Tuning a minibinder against a Clostridium DUF6877 protein

The target, a DUF6877 family protein from Clostridium (possibly a single domain of it): MNKQEKIIQIENIDDLINYSDRVPTVILQDVEKRIGDYLAMGGSYNDPYLKQQFRFINNYFKRYGITEK

The starting design, a 94-residue minibinder: NNLEEARKRLEKFRGHEKLRVIAYKKTAKKKVNEGIIPKKDYKAFIKFADETIEAIEKAKSIEEIRKEAGGPIDELASINIEAEKLKAALEALQ

Co-folded model of the target and the binder:
Amino acid sequence: MNKQEKIIQIENIDDLINYSDRVPTVILQDVEKRIGDYLAMGGSYNDPYLKQQFRFINNYFKRYGITEK
Amino acid sequence: NNLEEARKRLEKFRGHEKLRVIAYKKTAKKKVNEGIIPKKDYKAFIKFADETIEAIEKAKSIEEIRKEAGGPIDELASINIEAEKLKAALEALQ
Repeated sequence: MNKQEKIIQIENIDDLINYSDRVPTVILQDVEKRIGDYLAMGGSYNDPYLKQQFRFINNYFKRYGITEK
Repeated sequence: NNLEEARKRLEKFRGHEKLRVIAYKKTAKKKVNEGIIPKKDYKAFIKFADETIEAIEKAKSIEEIRKEAGGPIDELASINIEAEKLKAALEALQ
């Protein structure tokens, strides 16, 4: 029964912020540090590097069936 | 103009780093409400997070913001891991 229960997808930094309480803290710690370092060095907010970090989290959500509810 | 672009990027970075710390406070509140972390650790974390937000607001460069913003996620991870081991983590990770 999945009509209203979509697997969470992180597509941007705002999504990550909104769903950060659904991410295991050790995973969040690693991803947030990599993203923070990248952006502080002048990296682009729309760079494929950020999408790669989101994909790591999105694979976790898919593997464990974490939905938006 | 390069100065305006630099200022816009500084403010965007500041804003997102503040929002990240605010989100950590939300996570900590969820964990204390679930009984996973002690109320003492929660209160100390909120104080640290609020001090961090104030420091981010006063910072004058991206480098300064990044230096200030890095602490709360480390502290959150520390208090979560310890609490989860003692109470919920063993039950959830079996």

The site is mostly helical. It offers hydrophobic side chains such as the target's I17, L28, L39 and A40, polar ones such as D21, T25, Q29, E32 and D37, and loop residues including G42 and Y45. The binder meets it with helices 1 and 3.

Every structure and outcome here is a computer prediction, and none has been measured. Replacements are always in the binder, and each design is compared with the baseline, the best design so far.

1. Q: What does R66L, in helix 3, do? A: It is expected to reduce affinity sharply. In the baseline, binder R66 forms a salt bridge with target D37 and rests against target A40. Leucine could offer A40 a hydrophobic surface but has no charge for D37. The variant has no reliable pose, which suggests that the ion pair matters.

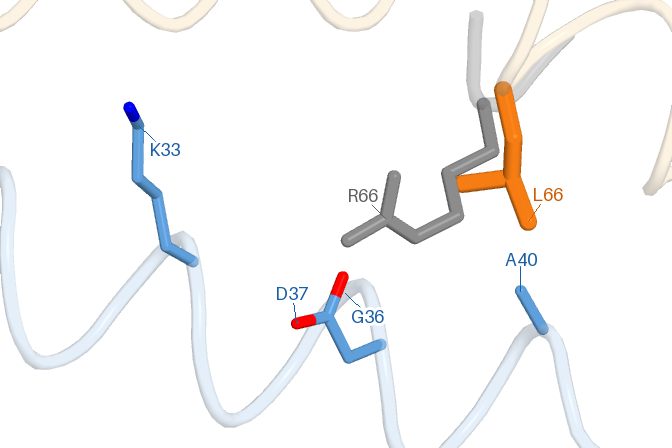
R66L on the baseline pose near target D37 and A40, with the old side chain gray, the new one orange and target residues blue. Only one of the repeated predictions is pictured each time, with dashes for its possible hydrogen bonds; only those that persist from model to model count as bonds in the text.

2. Q: What about K12E and K30E together, both in helix 1? A: This is a much poorer predicted binder. Binder K12 lay against target Y45, while K30 paired with target D21, close to the like-charged R22. The binder now docks differently: E12 keeps Y45 and adds a backbone hydrogen bond to it, and E30 hydrogen-bonds to target T25. Repulsion from D21 may drive the move, though neither charge reversal is tested alone.

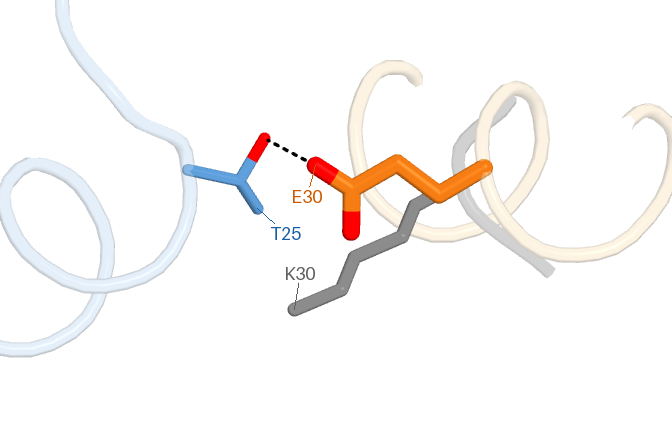
K30E beside target T25, with the old binder laid onto the new pose.

3. Q: How does the design fare with R9H in helix 1 and A77N in helix 3? A: Predicted affinity falls steeply. Binder R9 hydrogen-bonded to the backbone of target L39 and G43 and leaned on G42, while A77 only grazed target T25 and Q29. Histidine lacks arginine's reach, and asparagine needs more room than alanine. Either could explain why no convincing complex emerges.

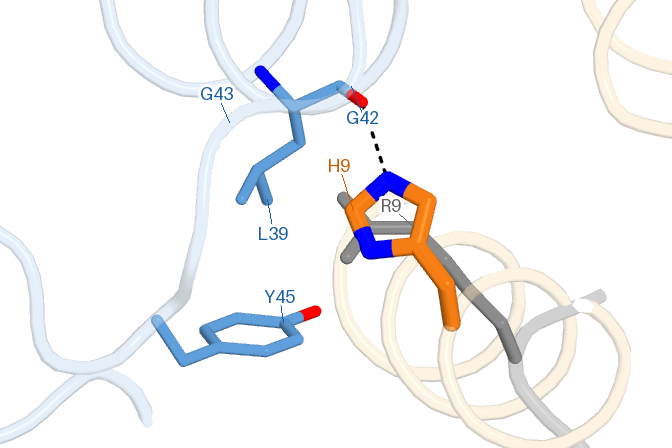
R9H among target L39, G42, G43 and Y45.

4. Q: What happens with I73S and A77Y in helix 3? A: The pair is expected to reduce affinity greatly, and the docking becomes uncertain. Binder I73 sat against target L28 and Q29, a nonpolar contact that a small, polar serine would struggle to keep. Tyrosine also puts a large ring where A77 skimmed the target. Lost packing and crowding are both plausible causes.

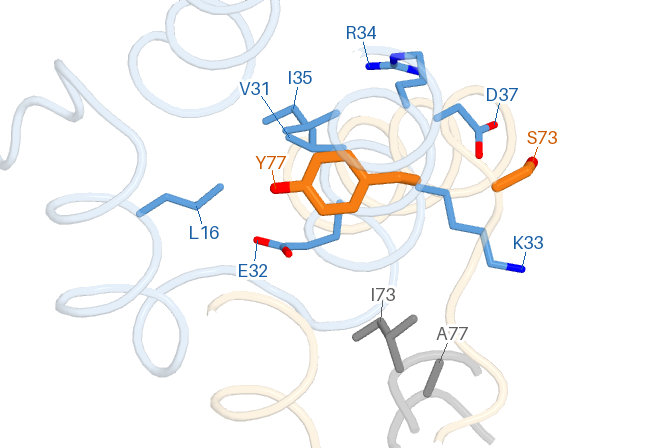
I73S and A77Y on the baseline pose, with target residues including E32, K33 and D37.

5. Q: What is the effect of R66K? A: The result is a far poorer predicted binder, with no dependable pose. Lysine keeps the positive charge that binder R66 offered target D37, so charge alone seems insufficient. Arginine reaches slightly farther, and its flat guanidinium group can engage both oxygens of a carboxylate. That geometry may be what D37 needs.

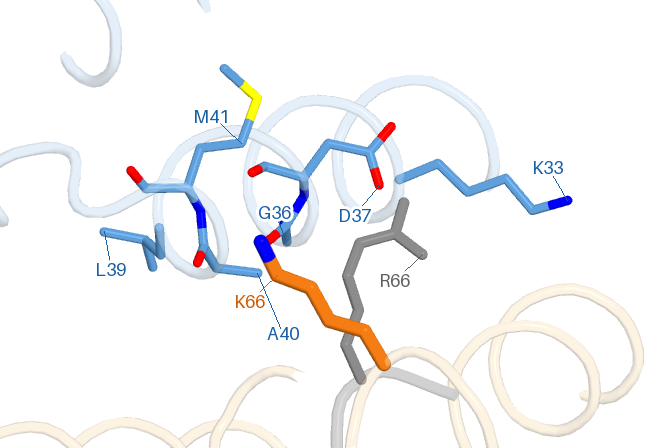
R66K on the baseline pose near target K33, D37 and A40.

6. Q: What comes of I62E with N80Y, both in helix 3? A: A large loss of affinity is predicted. Binder I62 covered target A40, and N80 hydrogen-bonded to target T25. Glutamate brings charge to a nonpolar contact, while tyrosine is much bulkier than asparagine. With no trustworthy pose, and both replacements made at once, their contributions stay unresolved.

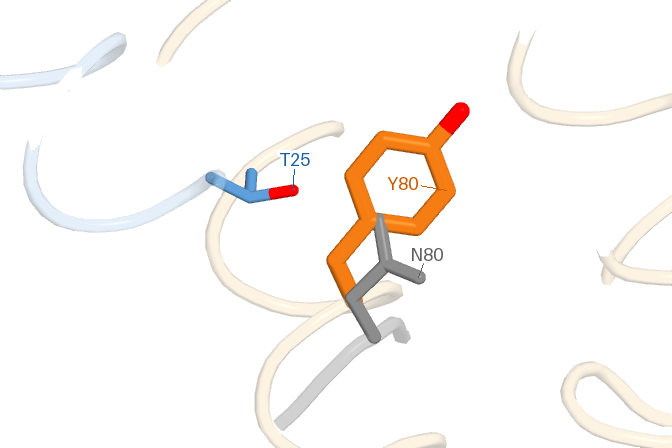
N80Y on the baseline pose beside target T25.

7. Q: What does S78D, in helix 3, change? A: It is expected to enhance affinity, and this design becomes the baseline. Neither serine nor aspartate makes a lasting target contact here, but the pose shifts. Binder F13 gains target G36, and H16 gains a hydrogen bond to the backbone of target E32. Binder R9 picks up target A40 while losing its bonds to the L39 and G43 backbone, and K12 eases off target Y45. The effect appears indirect, and the contacts do not reveal its cause.

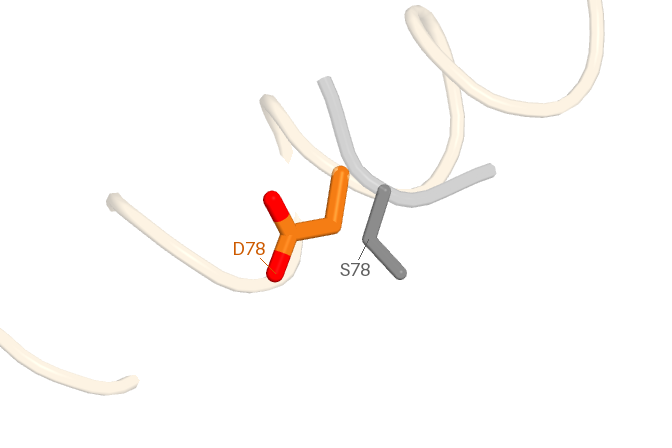
S78D, with no target residue close enough to be drawn.

8. Q: How do F13M in helix 1 and D74E in helix 3 perform? A: They make a much poorer predicted binder that cannot be placed with confidence. Binder F13 lay over target G36 and A40, whose small size leaves room for a flat ring. Binder D74 hydrogen-bonded to target Q29 and paired with K33. Flexible methionine may cover the patch less well, or the longer glutamate may overshoot its partners.

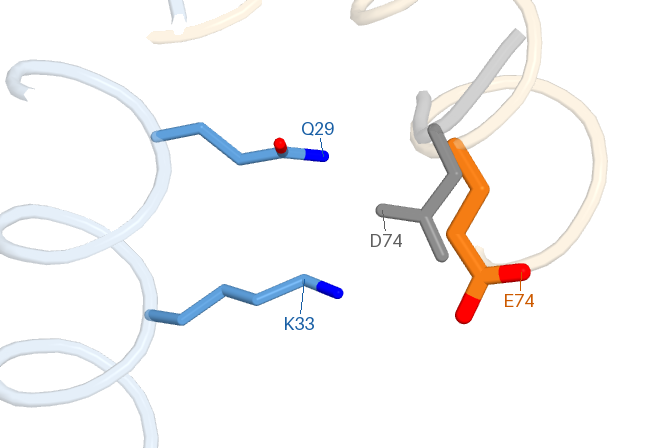
D74E on the baseline pose with target Q29 and K33.

9. Q: And R66W? A: Affinity is expected to drop heavily, and no credible pose is found. Tryptophan is large and can donate a hydrogen bond, but cannot recreate the salt bridge from binder R66 to target D37. Alongside leucine and lysine, it points to a need for arginine's combination of charge and shape.

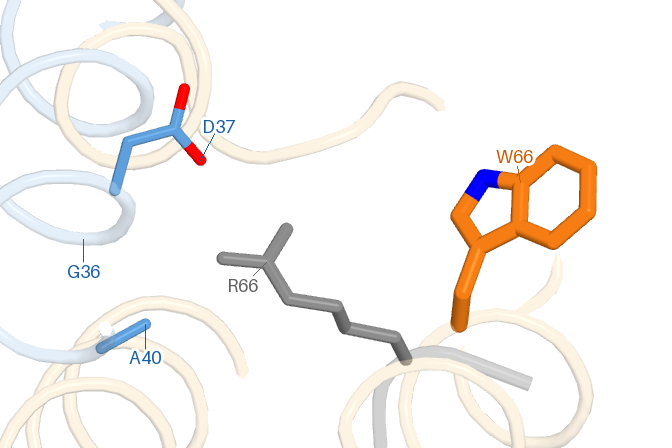
R66W on the baseline pose near target G36, D37 and A40.

10. Q: What follows from H16Q, in helix 1? A: This design is a far poorer predicted binder. Binder H16 hydrogen-bonds to the backbone of target E32 and G36 and to Y45, and nestles among target residues including I35 and L39. Glutamine can also make hydrogen bonds, yet gives no reliable pose. The likely difference is the rigid ring, which fills space while holding its polar atoms in position.

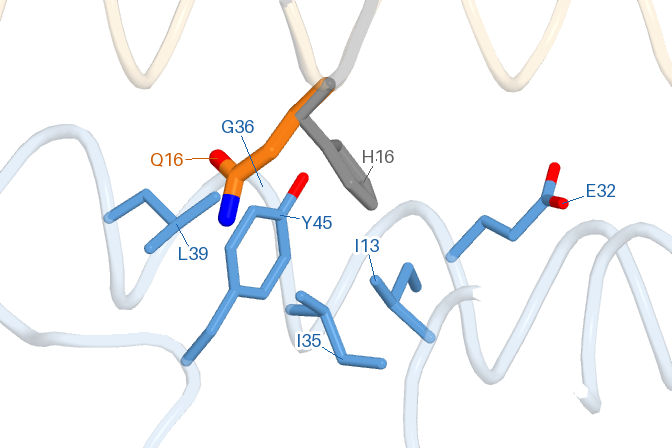
H16Q on the baseline pose among target E32, I35, G36, L39 and Y45.

11. Q: What about R9K with H16W? A: The combination is expected to reduce affinity. Binder K9 keeps arginine's contacts with target A40 and G42, adding M41 and a hydrogen bond to the A40 backbone. W16 reaches target I13 and L16 and retains I35, L39 and the E32 backbone bond, but loses histidine's bonds to G36 and Y45. Elsewhere, binder K12 and Y24 gain hydrogen bonds to target Y45 and E32, respectively. A ring may preserve docking while this larger one fits less well, although R9K clouds the comparison.

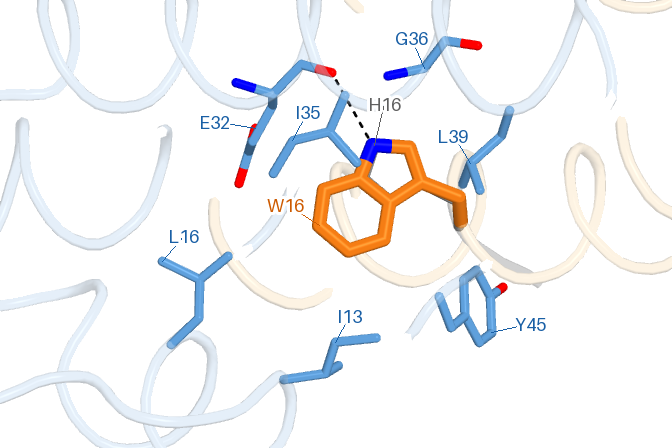
H16W among target I13, L16, E32, I35, G36, L39 and Y45.

12. Q: How does Y24W, in helix 1, turn out? A: Predicted affinity is greatly reduced. Binder Y24 rests on target T25 and L28, and with tryptophan the complex no longer takes a well-defined shape. Both side chains are aromatic, so the wider double ring or the missing hydroxyl may be responsible.

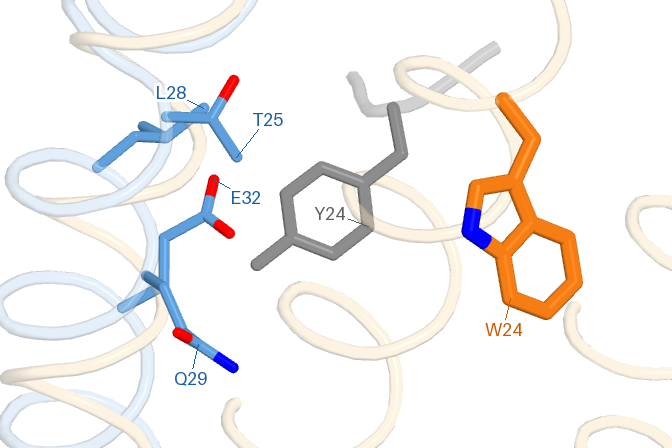
Y24W on the baseline pose near target T25, L28, Q29 and E32.

13. Q: What do K12A in helix 1 and N80L in helix 3 bring? A: They yield a better predicted binder, and both carry forward into the new baseline. Binder K12 merely brushed target L39 and G43 to Y45, and A12 still brushes L39. L80 sits against target T25 as asparagine did, perhaps suiting threonine's methyl group better. Both new residues also favor helices, but neither can be credited alone. Meanwhile, binder R20 gains contact with target K33 and loses its E32 salt bridge, and R9 leaves target A40.

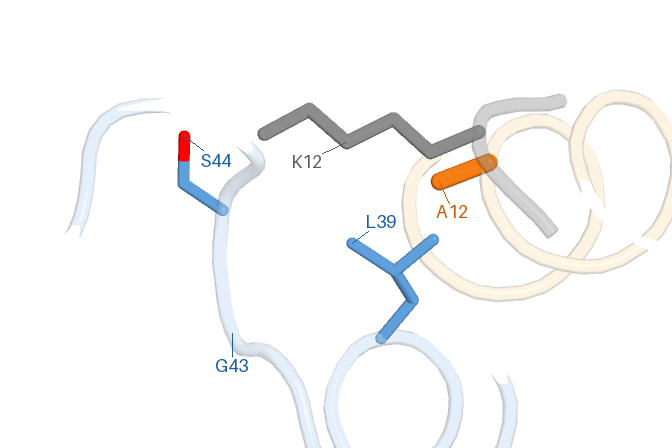
K12A near target L39, G43 and S44.

14. Q: What is the result of A23E in helix 1 plus D74P in helix 3? A: A severe reduction in affinity is expected, with the pose left in doubt. Binder A23 lay at the edge of contact with target S20, L28 and E32, where glutamate could crowd the surface and repel E32. Proline removes the hydrogen bond from binder D74 to target Q29 and tends to disrupt helices. Either replacement could be enough.

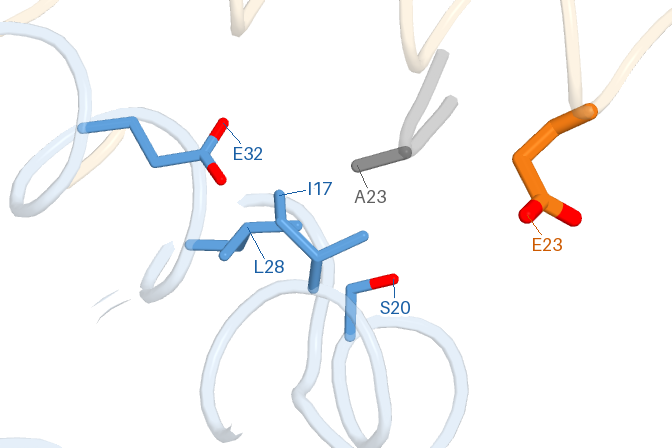
A23E on the baseline pose near target I17, S20, L28 and E32.

15. Q: What does I81L do in helix 3? A: Predicted affinity is essentially unchanged, so the baseline keeps isoleucine. Both side chains touch target T25 and V26, while binder Y24 trades target T25 for L28. This spot seems to accept either branching pattern in a hydrophobic residue of this size.

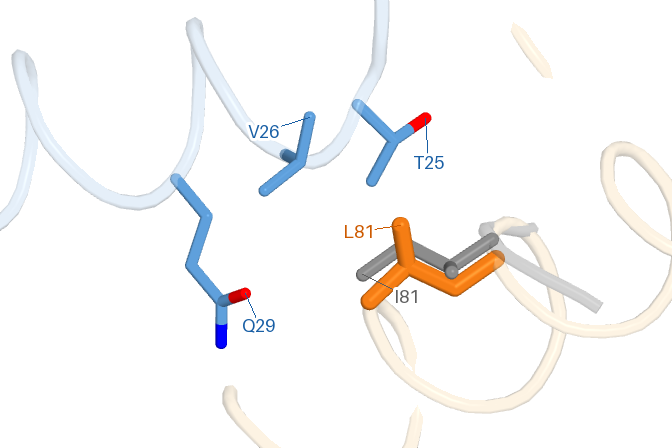
I81L beside target T25, V26 and Q29.

16. Q: How does R9I paired with H16S fare? A: It is a much poorer predicted binder and has no convincing pose. Binder R9 lay along target M41 and G42, which isoleucine may be too short to reach. Serine is too small to span the contacts of H16 with target E32, G36 and Y45. This agrees with the glutamine result, though R9I may contribute.

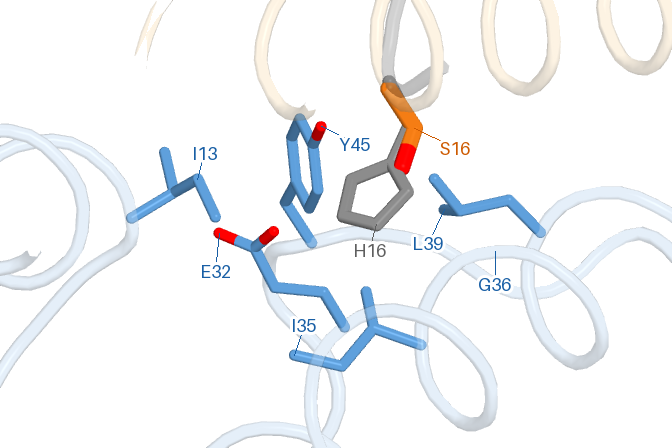
H16S on the baseline pose among target E32, I35, G36, L39 and Y45.

17. Q: What happens with H16N and K30G, both in helix 1? A: They are expected to reduce affinity substantially, leaving the docking unsettled. Asparagine mimics part of histidine's hydrogen bonding but lacks the ring that sat against target I35 and L39. Glycine removes the side chain with which binder K30 met target D21 and its backbone, and may loosen the helix. The two effects cannot be separated.

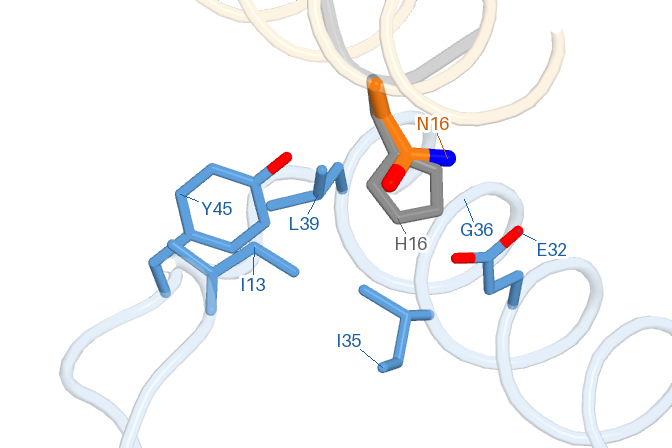
H16N on the baseline pose among target E32, I35, G36, L39 and Y45.

18. Q: What about R66K together with E84L in helix 3? A: Predicted affinity falls a long way, with no trustworthy complex. Binder E84 hydrogen-bonded to both the side chain and backbone of target T25, which leucine's side chain cannot do. However, R66K alters the pairing with target D37 and caused a large predicted loss by itself earlier, so this says little about position 84.

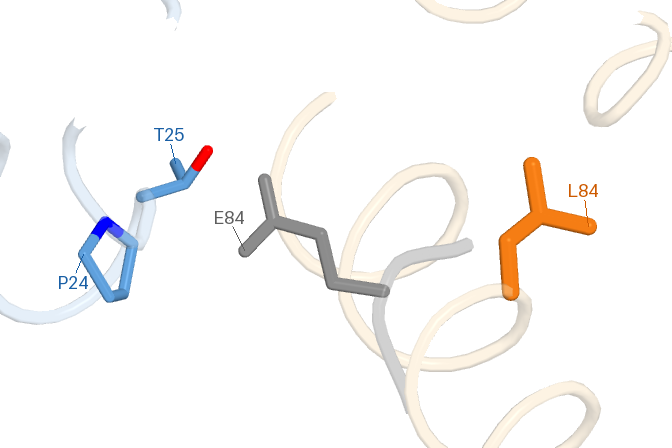
E84L on the baseline pose beside target P24 and T25.

19. Q: What do L19F and K26M, in helix 1, produce? A: A far poorer predicted binder results. Binder L19 touched target I17, while K26 hydrogen-bonded to the backbone of target I17 and N18 and lay against D21. The binder adopts another pose, with F19 against target E32, I35, G36 and L39, and M26 among target L16, I17, S20, L28 and E32, its backbone bonding to S20. The new packing apparently does not make up for the arrangement it displaces.

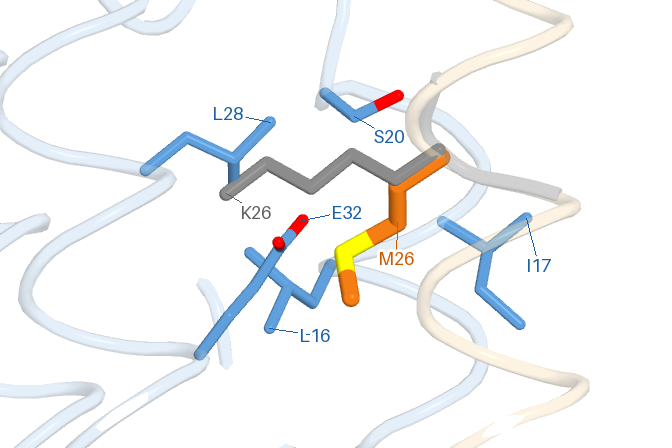
K26M near target L16, I17, S20, L28 and E32, with the old binder laid onto the new pose.

The best design overall is design 13, carrying K12A, S78D and N80L. It is a far better predicted binder than the start, and its interface is modelled with confidence.

The final sequence: NNLEEARKRLEAFRGHEKLRVIAYKKTAKKKVNEGIIPKKDYKAFIKFADETIEAIEKAKSIEEIRKEAGGPIDELADILIEAEKLKAALEALQ

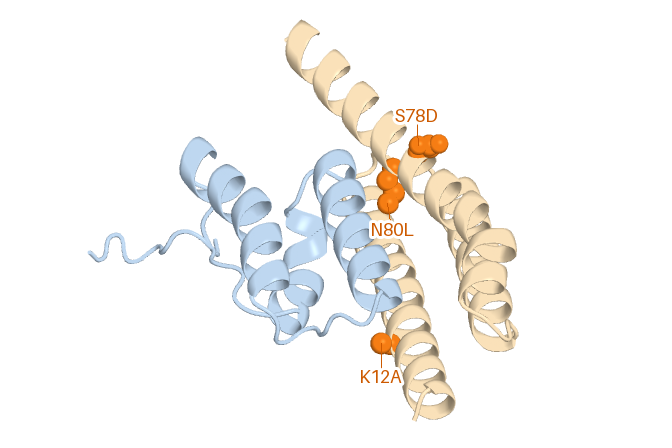
The whole final complex, with the target pale blue, the binder pale orange and side chains that differ from the start as orange spheres.

What does this target want? The predictions most clearly favor arginine at binder position 66, facing target D37, and histidine at 16, combining ring packing with hydrogen bonds to target Y45 and the E32 and G36 backbone. Tyrosine is preferred over tryptophan at binder 24, beside target T25.

With less certainty, since these were changed in pairs, they favor keeping binder F13 and I62 as hydrophobic cover for target A40, L19 against target I17, K26 and K30 near target D21, and D74 bonded to target Q29. Around target T25, the favored design offers leucine at 80, isoleucine or leucine at 81, and a hydrogen-bonding glutamate at 84. It also has alanine at peripheral position 12 and aspartate at 78, away from the target.

The predictions argue against replacing binder R66 or H16, even with similar residues, and more tentatively against enlarging A23 or A77, shortening R9, or putting glycine or proline into the contact helices.